# Mutating a minibinder against a bacterial clan AA aspartic protease

The target was a bacterial clan AA aspartic protease.

Target sequence: MGHIFANIELSNPRKPELRPLAVTALADTGALMLCLPEDIALQLDLQTESLREVTVADGRSMTVPYVGPVKASFENRMCFVGTLLMGDEVLLGAVPMQDMDLQLSPGHQRVTVNPNSPNIPHARVKKNINQHSE

Starting binder: SEENRELRIFLKMMERWEAQGDPTIAELRKAIDHGNKIEKVYGEKFSEEKRKELQAKKEYLERKLKEAEQ

Structure prediction before any mutation:
């Protein structure tokens, strides 16, 4: 009962002639990035831009391709993100969820857009600076 | 092996395509080019069984492209 999924659409904005791809992604705010299996990256014709070192659940480091850009969308939200090429399922991590202003619903049973800003995504764009002048 | 890994990735992509409806002409051309690249780069390393499987998929893609171009 702990897994939350989201239906998202993925596309390659460099290749608009390729169809967007609808997938069921595991929403996992413990993961940072959007992660894709290699067959999805091949289907979208995603290019490796660089390599990233990641730490996997068992503590090992590994090097994976960083690919993109990927356009990801959920309901009325979208983002452009770089993506890690790893694993055998689509992971919707914290970066794309924050970019699209998504959250886990009460009870953690589904992903929703932020209900306090349902039509336009909200983002914080300045650093909080604690200044005490007393 | 790398040749078998590359073939597996390609075949998995094609399986997903069959579940998603008709690919576009651009998608078919790209897949044919990728299948040709796999054969050019790895063709000598494939077993006869794997070579036949790749050839069958390439022929399938070429038939789909002809249908789409009508």
């Amino acid at each position: 009962m702990g897994h939350i999924f989201a239906n998202i659409e993925l596309s390659n904005p460099r290749k608009p002639e390729l169809r967007p791809l609808a997938v069921t992604a595991l929403a996992d705010t413990g993961a940072l990035m959007l992660c894709l299996p290699e067959d999805i990256a091949l289907q979208l014709d995603l290019q490796t831009e660089s390599l990233r070192e990641v730490t996997v659940a068992d503590g090992r480091s590994m090097t994976v391709p960083y690919v993109g850009p990927v356009k990801a969308s959920f309901e009325n939200r979208m983002c452009f993100v770089g993506t890690l090429l790893m694993g055998d399922e689509v992971l919707l991590g914290a970066v794309p969820m924050q970019d699209m202003d998504l959250q886990l619903s009460p009870g953690h049973q589904r992903v929703t857009v932020n209900p306090n800003s349902p039509n336009i995504p909200h983002a914080r764009v300045k650093k909080n600076i604690n200044q005490h002048s007393e | 092996s790398e040749e078998n890994r590359e073939l597996r990735i390609f075949l998995k992509m094609m399986e997903r395509w069959e579940a998603q409806g008709d690919p576009t002409i651009a998608e078919l051309r790209k897949a044919i080019d990728h299948g040709n690249k796999i054969e050019k780069v790895y063709g000598e390393k494939f077993s006869e069984e794997k070579r036949k499987e790749l050839q069958a998929k390439k022929e399938y893609l070429e038939r789909k492209l002809k249908e789409a171009e009508q």

All structures and binding changes here were computed by a model that evaluates predicted interfaces, and none was measured.

## The end of helix 1 and the following loop

The first mutant was W17T+D22E. Binder W17 lay against target Q43, and the backbone of loop residue D22 hydrogen-bonded to target R19. The modelled interaction got stronger, making this the incumbent. The backbone bond to R19 now came from T17, while E22 only grazed that residue and binder R16 took up packing on Q43. Removing the bulky indole may have let the helix settle differently, though either mutation could have been responsible.

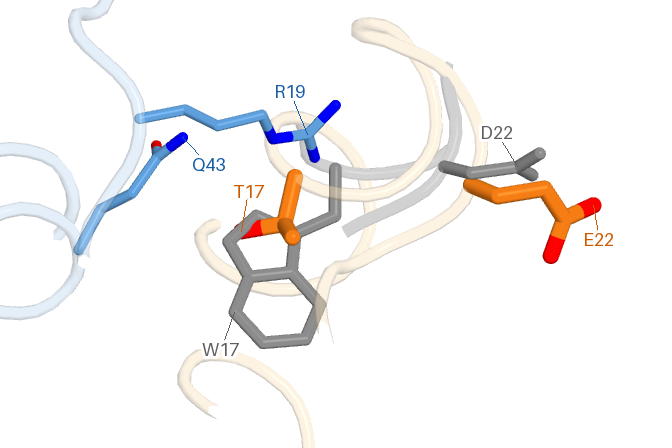
W17T+D22E near target R19 and Q43, with old side chains gray, new ones orange and target residues blue. Each close-up shows one of several predicted models, with close polar atoms joined by dashes; only those that persist from model to model count as bonds in the text.

R16M+T17H+A26Y came next. Binder R16 formed a salt bridge with target D39 and packed on target L21, I40 and Q43; T17 bonded to target R19, and A26 touched target E17. The mutant ranked far worse, and the model could not place it reliably. Methionine cannot form the salt bridge, a plausible cost, but two larger rings arrived with it.

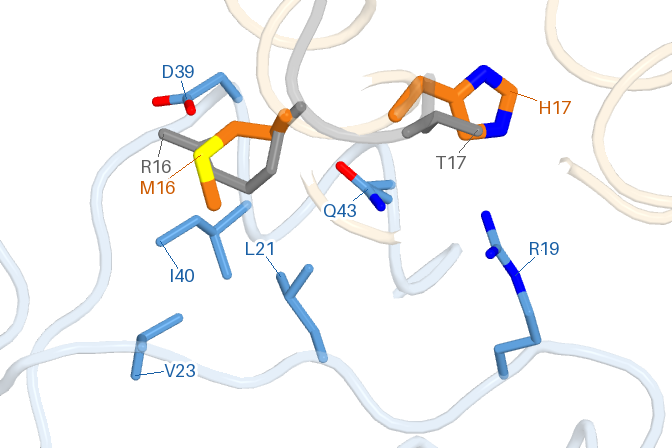
R16M and T17H with target R19, L21, V23, D39, I40 and Q43.

## The middle of helix 1

M13V+E15R changed a binder methionine that rested on target L42 and Q43, along with a glutamate that had no lasting target contact. It ranked worse. V13 packed on target D39 and Q43, R15 stayed unengaged, and binder H34 and Q20 lost their contacts with target L42 and L21, respectively. Either the reduced packing or the charge reversal might have been the cost.

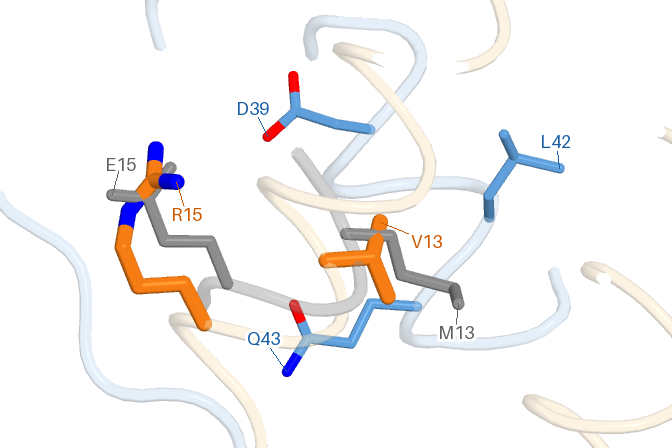
M13V+E15R with target D39, L42 and Q43.

M13L+E22M replaced the same methionine and the loop glutamate that grazed target R19. This pair was predicted to be severely damaging, and gave no trustworthy binding geometry. Branched leucine may have fitted poorly, or the loop may have missed its negative charge near R19.

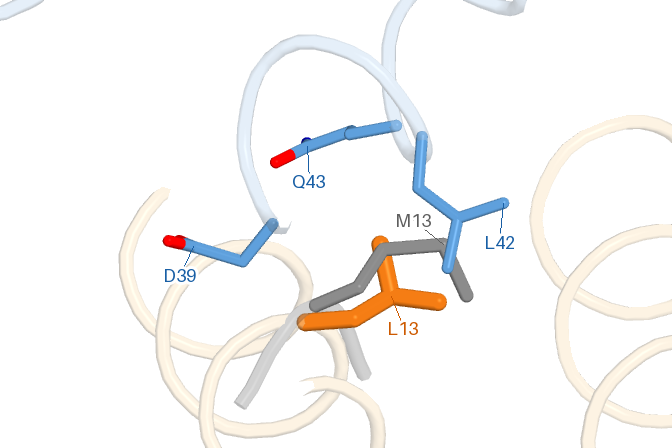
M13L beside target D39, L42 and Q43.

## Helix contacts around target L42 and D39

K30N+H34I altered helix 2. Binder K30 packed on target L18 and D45 and hydrogen-bonded to the backbone of target L42, whose side chain touched binder H34. The mutant ranked better and became the incumbent. N30 kept the backbone bond with a shorter side chain, and I34 packed on L42. Isoleucine is a natural nonpolar partner for leucine, which may have helped, although neither mutation was tested alone.

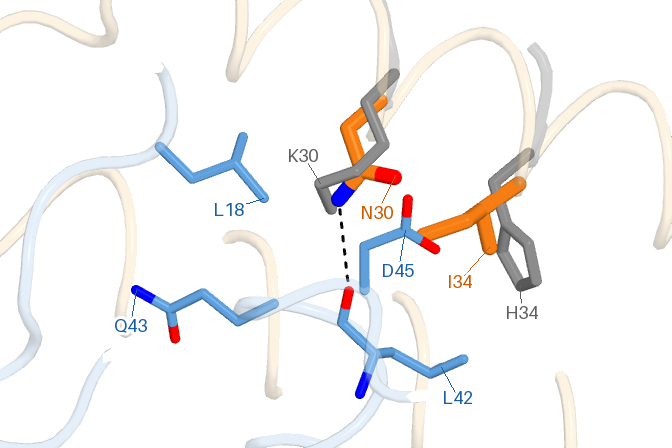
K30N+H34I with target L18, L42, Q43 and D45.

In I9S+I34F, the binder residues replaced were I9, lying against target E38 and D39, and I34, on target L42. The modelled interaction got much weaker, with no dependable pose. Serine probably offered too little packing surface, and phenylalanine may have been too large for its site.

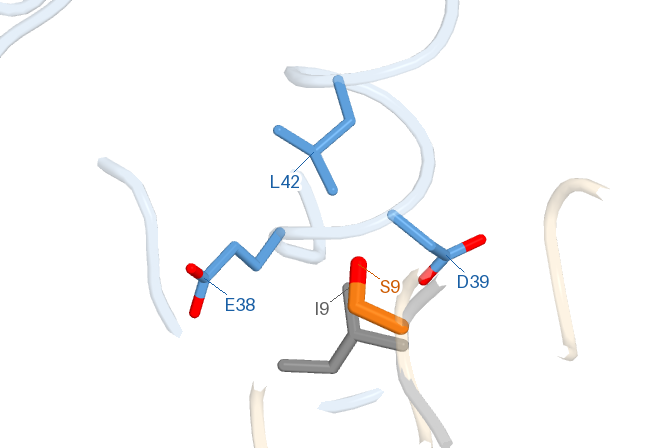
I9S, overlaid on the earlier design's pose, with target E38, D39 and L42.

R16H+E27R changed both the binder arginine paired with target D39 and binder E27, which held target R19 through a salt bridge, packing and a hydrogen bond to its backbone. It ranked far worse and could not be positioned with confidence. Histidine is short and mostly neutral, and an arginine at 27 would face another arginine, so two favorable charge pairs were probably lost together.

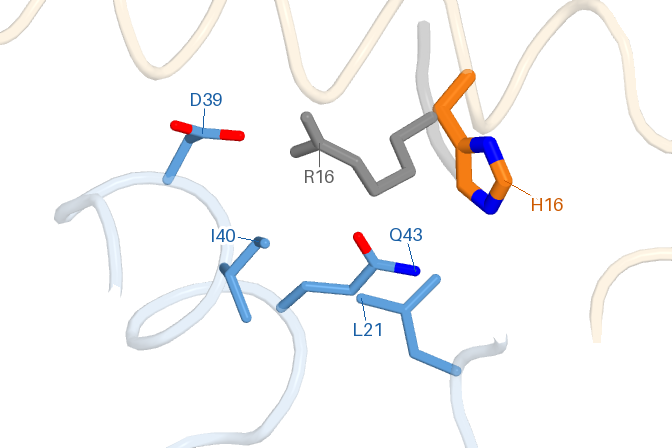
R16H, superimposed on the earlier design's pose, with target L21, D39, I40 and Q43.

I9L+N30S swapped the binder isoleucine on target E38 and D39 and the asparagine bonded to the target L42 backbone. The predicted effect was very damaging. L9 kept the same partners, whereas S30 lost the bond and only brushed target L18. Serine may have been too short to bond or pack usefully, but the contacts did not readily explain so large a drop.

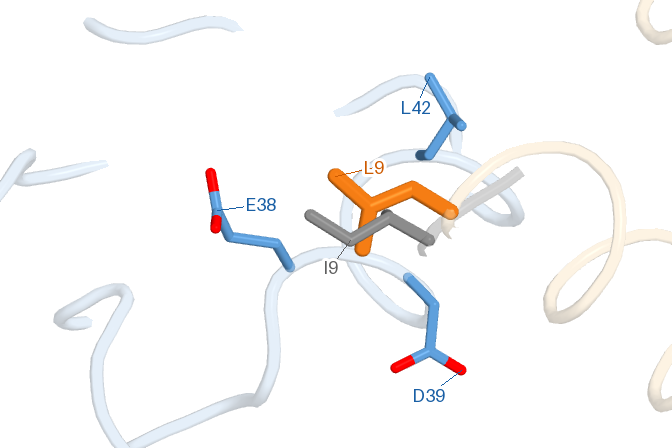
I9L against target E38, D39 and L42.

## Around the target's E17–L21 stretch

P23E+A26V+E27D involved binder P23, which skimmed target R19, A26 on target E17, and E27, the salt-bridge partner of R19. The modelled interaction got weaker. E23 stayed peripheral, V26 added contact with target L18, and D27 preserved the glutamate's interactions, while binder R16 came off target Q43. The shorter acid or the loss of proline's rigidity may have shifted the loop, but the contacts gave no clear cause.

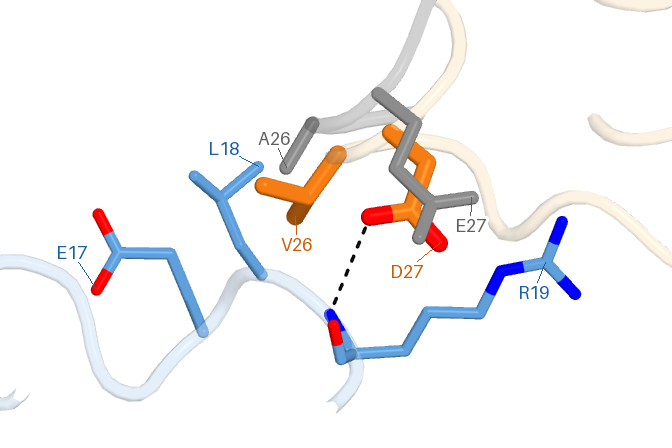
E27D and A26V with target E17, L18 and R19.

R16W+Q20Y replaced the binder's partner for target D39 and also Q20, which packed on target L21 and hydrogen-bonded to target R19, Q43 and the P20 backbone. It ranked far worse. W16 packed broadly, reaching target V23, but made only a hydrogen bond to D39. Y20 bonded to the target A22 backbone and gave up P20 and Q43. Extra aromatic surface apparently did not compensate for the lost polar interactions.

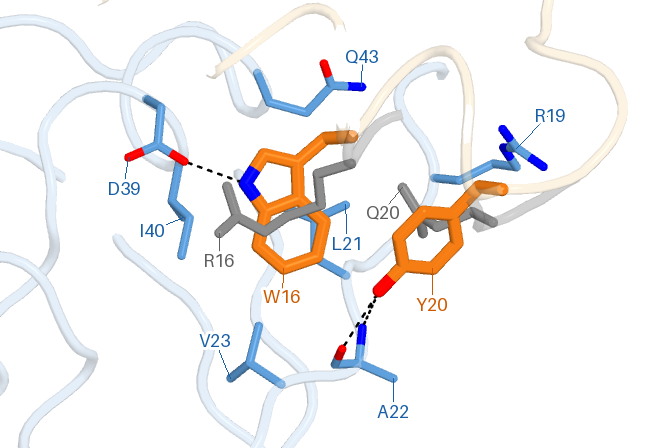
R16W+Q20Y among target R19, L21, A22, V23, D39, I40 and Q43.

M13F+E27P took away the binder methionine on target L42 and Q43 and the glutamate holding target R19. The modelled interaction became far weaker, and no reliable complex emerged. Proline removes the charge and can distort a helix, so it was a likely culprit, though the rigid phenyl ring could also have crowded the interface.

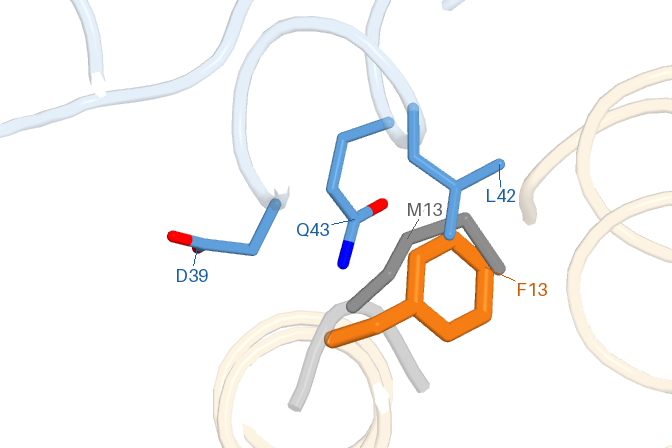
M13F next to target D39, L42 and Q43.

Q20E+P23Y changed the binder glutamine spanning target R19, P20, L21 and Q43, and the proline at the edge of R19. This was predicted to be damaging. E20 retained its bonds to R19 and Q43 but lost P20 and L21, and Y23 made little contact. Binder T17 and E27 each lost a hydrogen bond to R19. Unlike glutamine, charged glutamate cannot donate a side-chain hydrogen bond to a backbone carbonyl, which may explain the loss at P20.

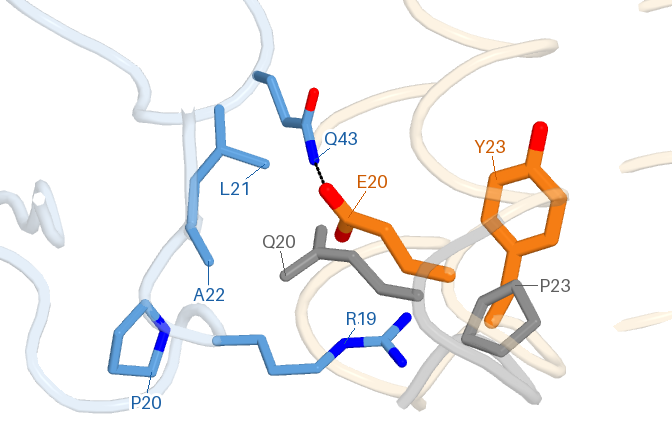
Q20E+P23Y with target R19, P20, L21, A22 and Q43.

## Both helices and the turn between them

M13K+A26Y changed the binder residues lying on target L42 and Q43 and on target E17, respectively. It ranked far worse, and its placement was uncertain. A charge may have been unwelcome beside L42. A26Y had also appeared in an earlier unplaceable mutant, hinting that a large ring did not suit that position.

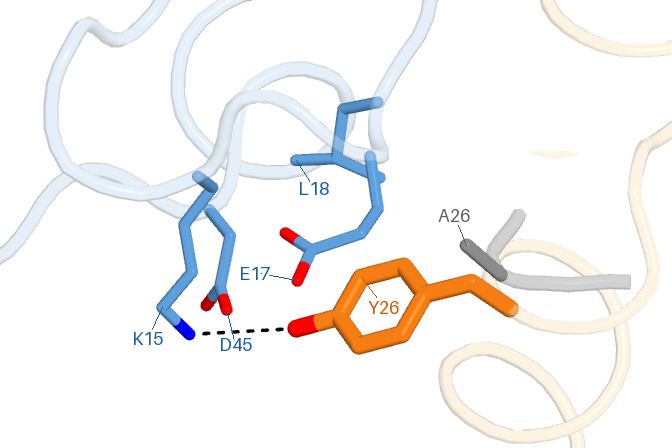
A26Y with target K15, E17, L18 and D45.

R16E+E27P replaced the binder's salt-bridge partners for target D39 and R19. The pair was predicted to be highly damaging, leaving no credible pose. Glutamate at 16 would be expected to repel D39, while proline again removed the acid facing R19.

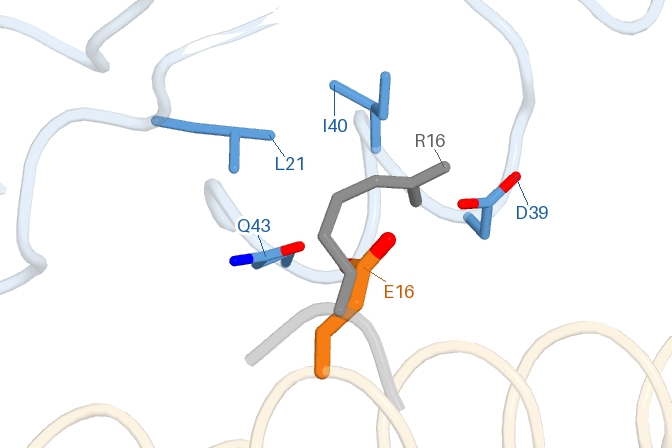
R16E, laid over the earlier design's pose, with target L21, D39, I40 and Q43.

G21D+A26K altered a binder loop glycine that lightly touched target R19 and the alanine against target E17. The modelled interaction got much weaker, and the binder could not be confidently located. Although both new charges looked complementary to their target neighbors, the turn may have needed glycine's backbone freedom, or position 26 a small side chain.

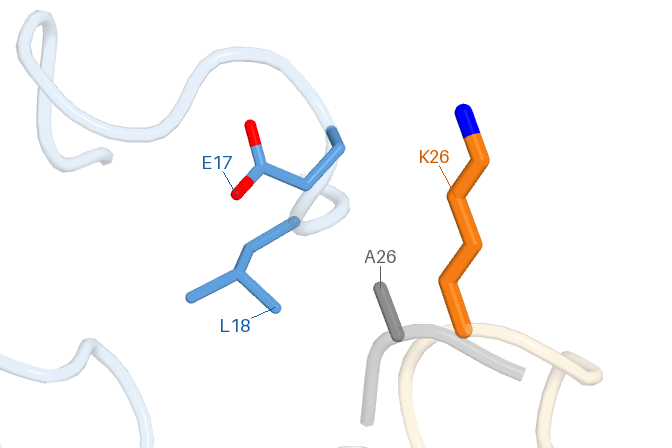
A26K near target E17 and L18.

## Along target E38–D45 and beside R19

E6K+M13V+E67A combined mutations at binder E6, which sat close to the like-charged target E38, M13 on target L42 and Q43, and E67 in helix 3, which had no persistent target contact. It was predicted to be advantageous and became the incumbent. K6 formed a salt bridge with E38, V13 packed on target D39 and Q43, and A67 stayed clear. Binder R16 and N30 gained hydrogen bonds to Q43, while binder K12 lost its salt bridge to D39. Turning repulsion into attraction was the likeliest benefit, since M13V had earlier been part of a lower-ranked mutant, but E6K was not isolated.

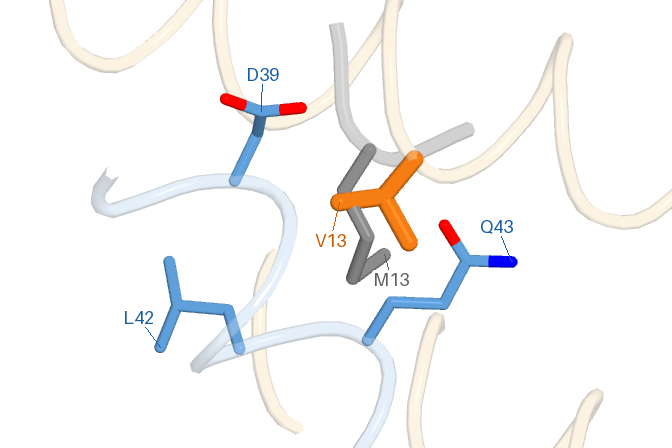
M13V with target D39, L42 and Q43.

L11E+Q20R+E59A changed two binder residues without steady target contacts, plus Q20, which bonded to target R19, P20 and Q43. It ranked about the same, so the incumbent stayed. E11 and A59 remained uninvolved. R20 kept the P20 backbone bond and packed on target L21, but lost the other bonds and brought positive charge near R19. These gains and losses may have cancelled.

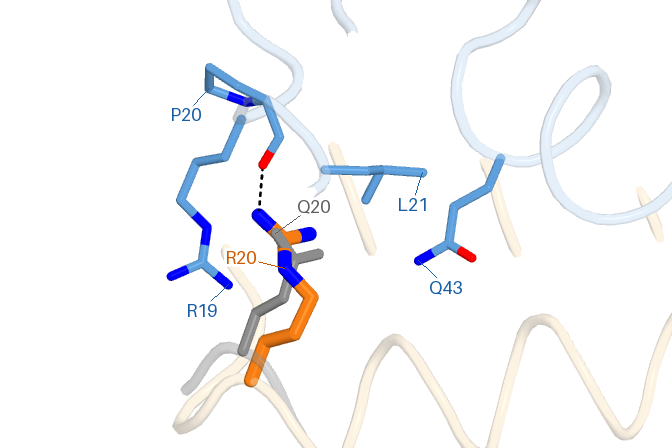
Q20R with target R19, P20, L21 and Q43.

V13M+N30L replaced the binder valine on target D39 and Q43 and the asparagine that touched target D45 and bonded to the backbone of target L42 and Q43. It was predicted to be tolerated, without improvement, and was not carried forward. M13 returned to L42 and Q43, and binder K12 regained its salt bridge with D39. L30 packed on target L18 and D45, suggesting that packing might substitute for the hydrogen bonds.

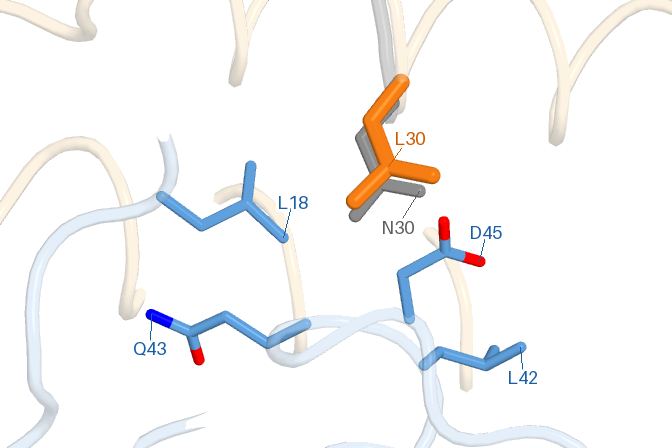
N30L with target L18, L42, Q43 and D45.

## What the predictions favor

The best design carried E6K+M13V+W17T+D22E+K30N+H34I+E67A. It ranked far better than the starting binder and had a confidently predicted interface.

Final binder: SEENRKLRIFLKVMERTEAQGEPTIAELRNAIDIGNKIEKVYGEKFSEEKRKELQAKKEYLERKLKAAEQ

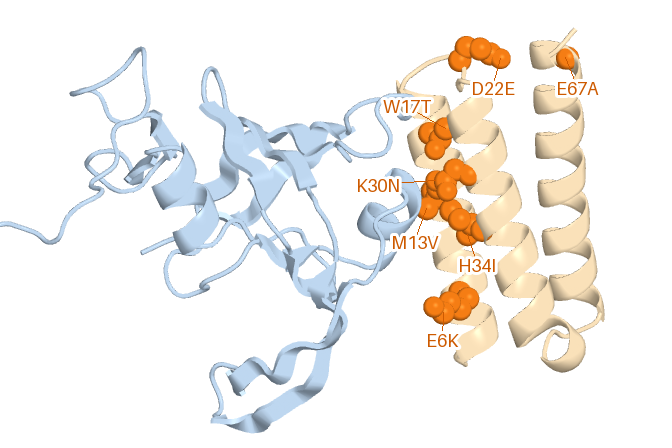
The whole final complex, with the target pale blue, the binder pale orange and side chains that differ from the start as orange spheres.

The predictions favored complementary charge: binder R5 and K6 facing target E38, binder R16 facing target D39, and binder E27 facing target R19. Every mutant that replaced R16 or E27 ranked worse, even with aspartate at 27, although all carried other mutations too.

Packing was best served by moderate nonpolar side chains on the binder: isoleucine at 9 against target E38 and D39, valine or methionine at 13 against target Q43, and isoleucine at 34 against target L42. Binder T17 and Q20 supplied hydrogen bonds around target R19 and Q43, with arginine apparently tolerated at 20. Position 30 suited asparagine, which bonded to the target backbone, or possibly leucine, which packed instead.

The predictions also favored keeping binder G21, P23 and the small A26. They argued against an acid facing target E38 or D39, proline at binder position 27, serine at 9 or 30, and bulky aromatics at 13, 16, 20, 26 or 34. Because mutations were always tested in combination, these remain inferred preferences.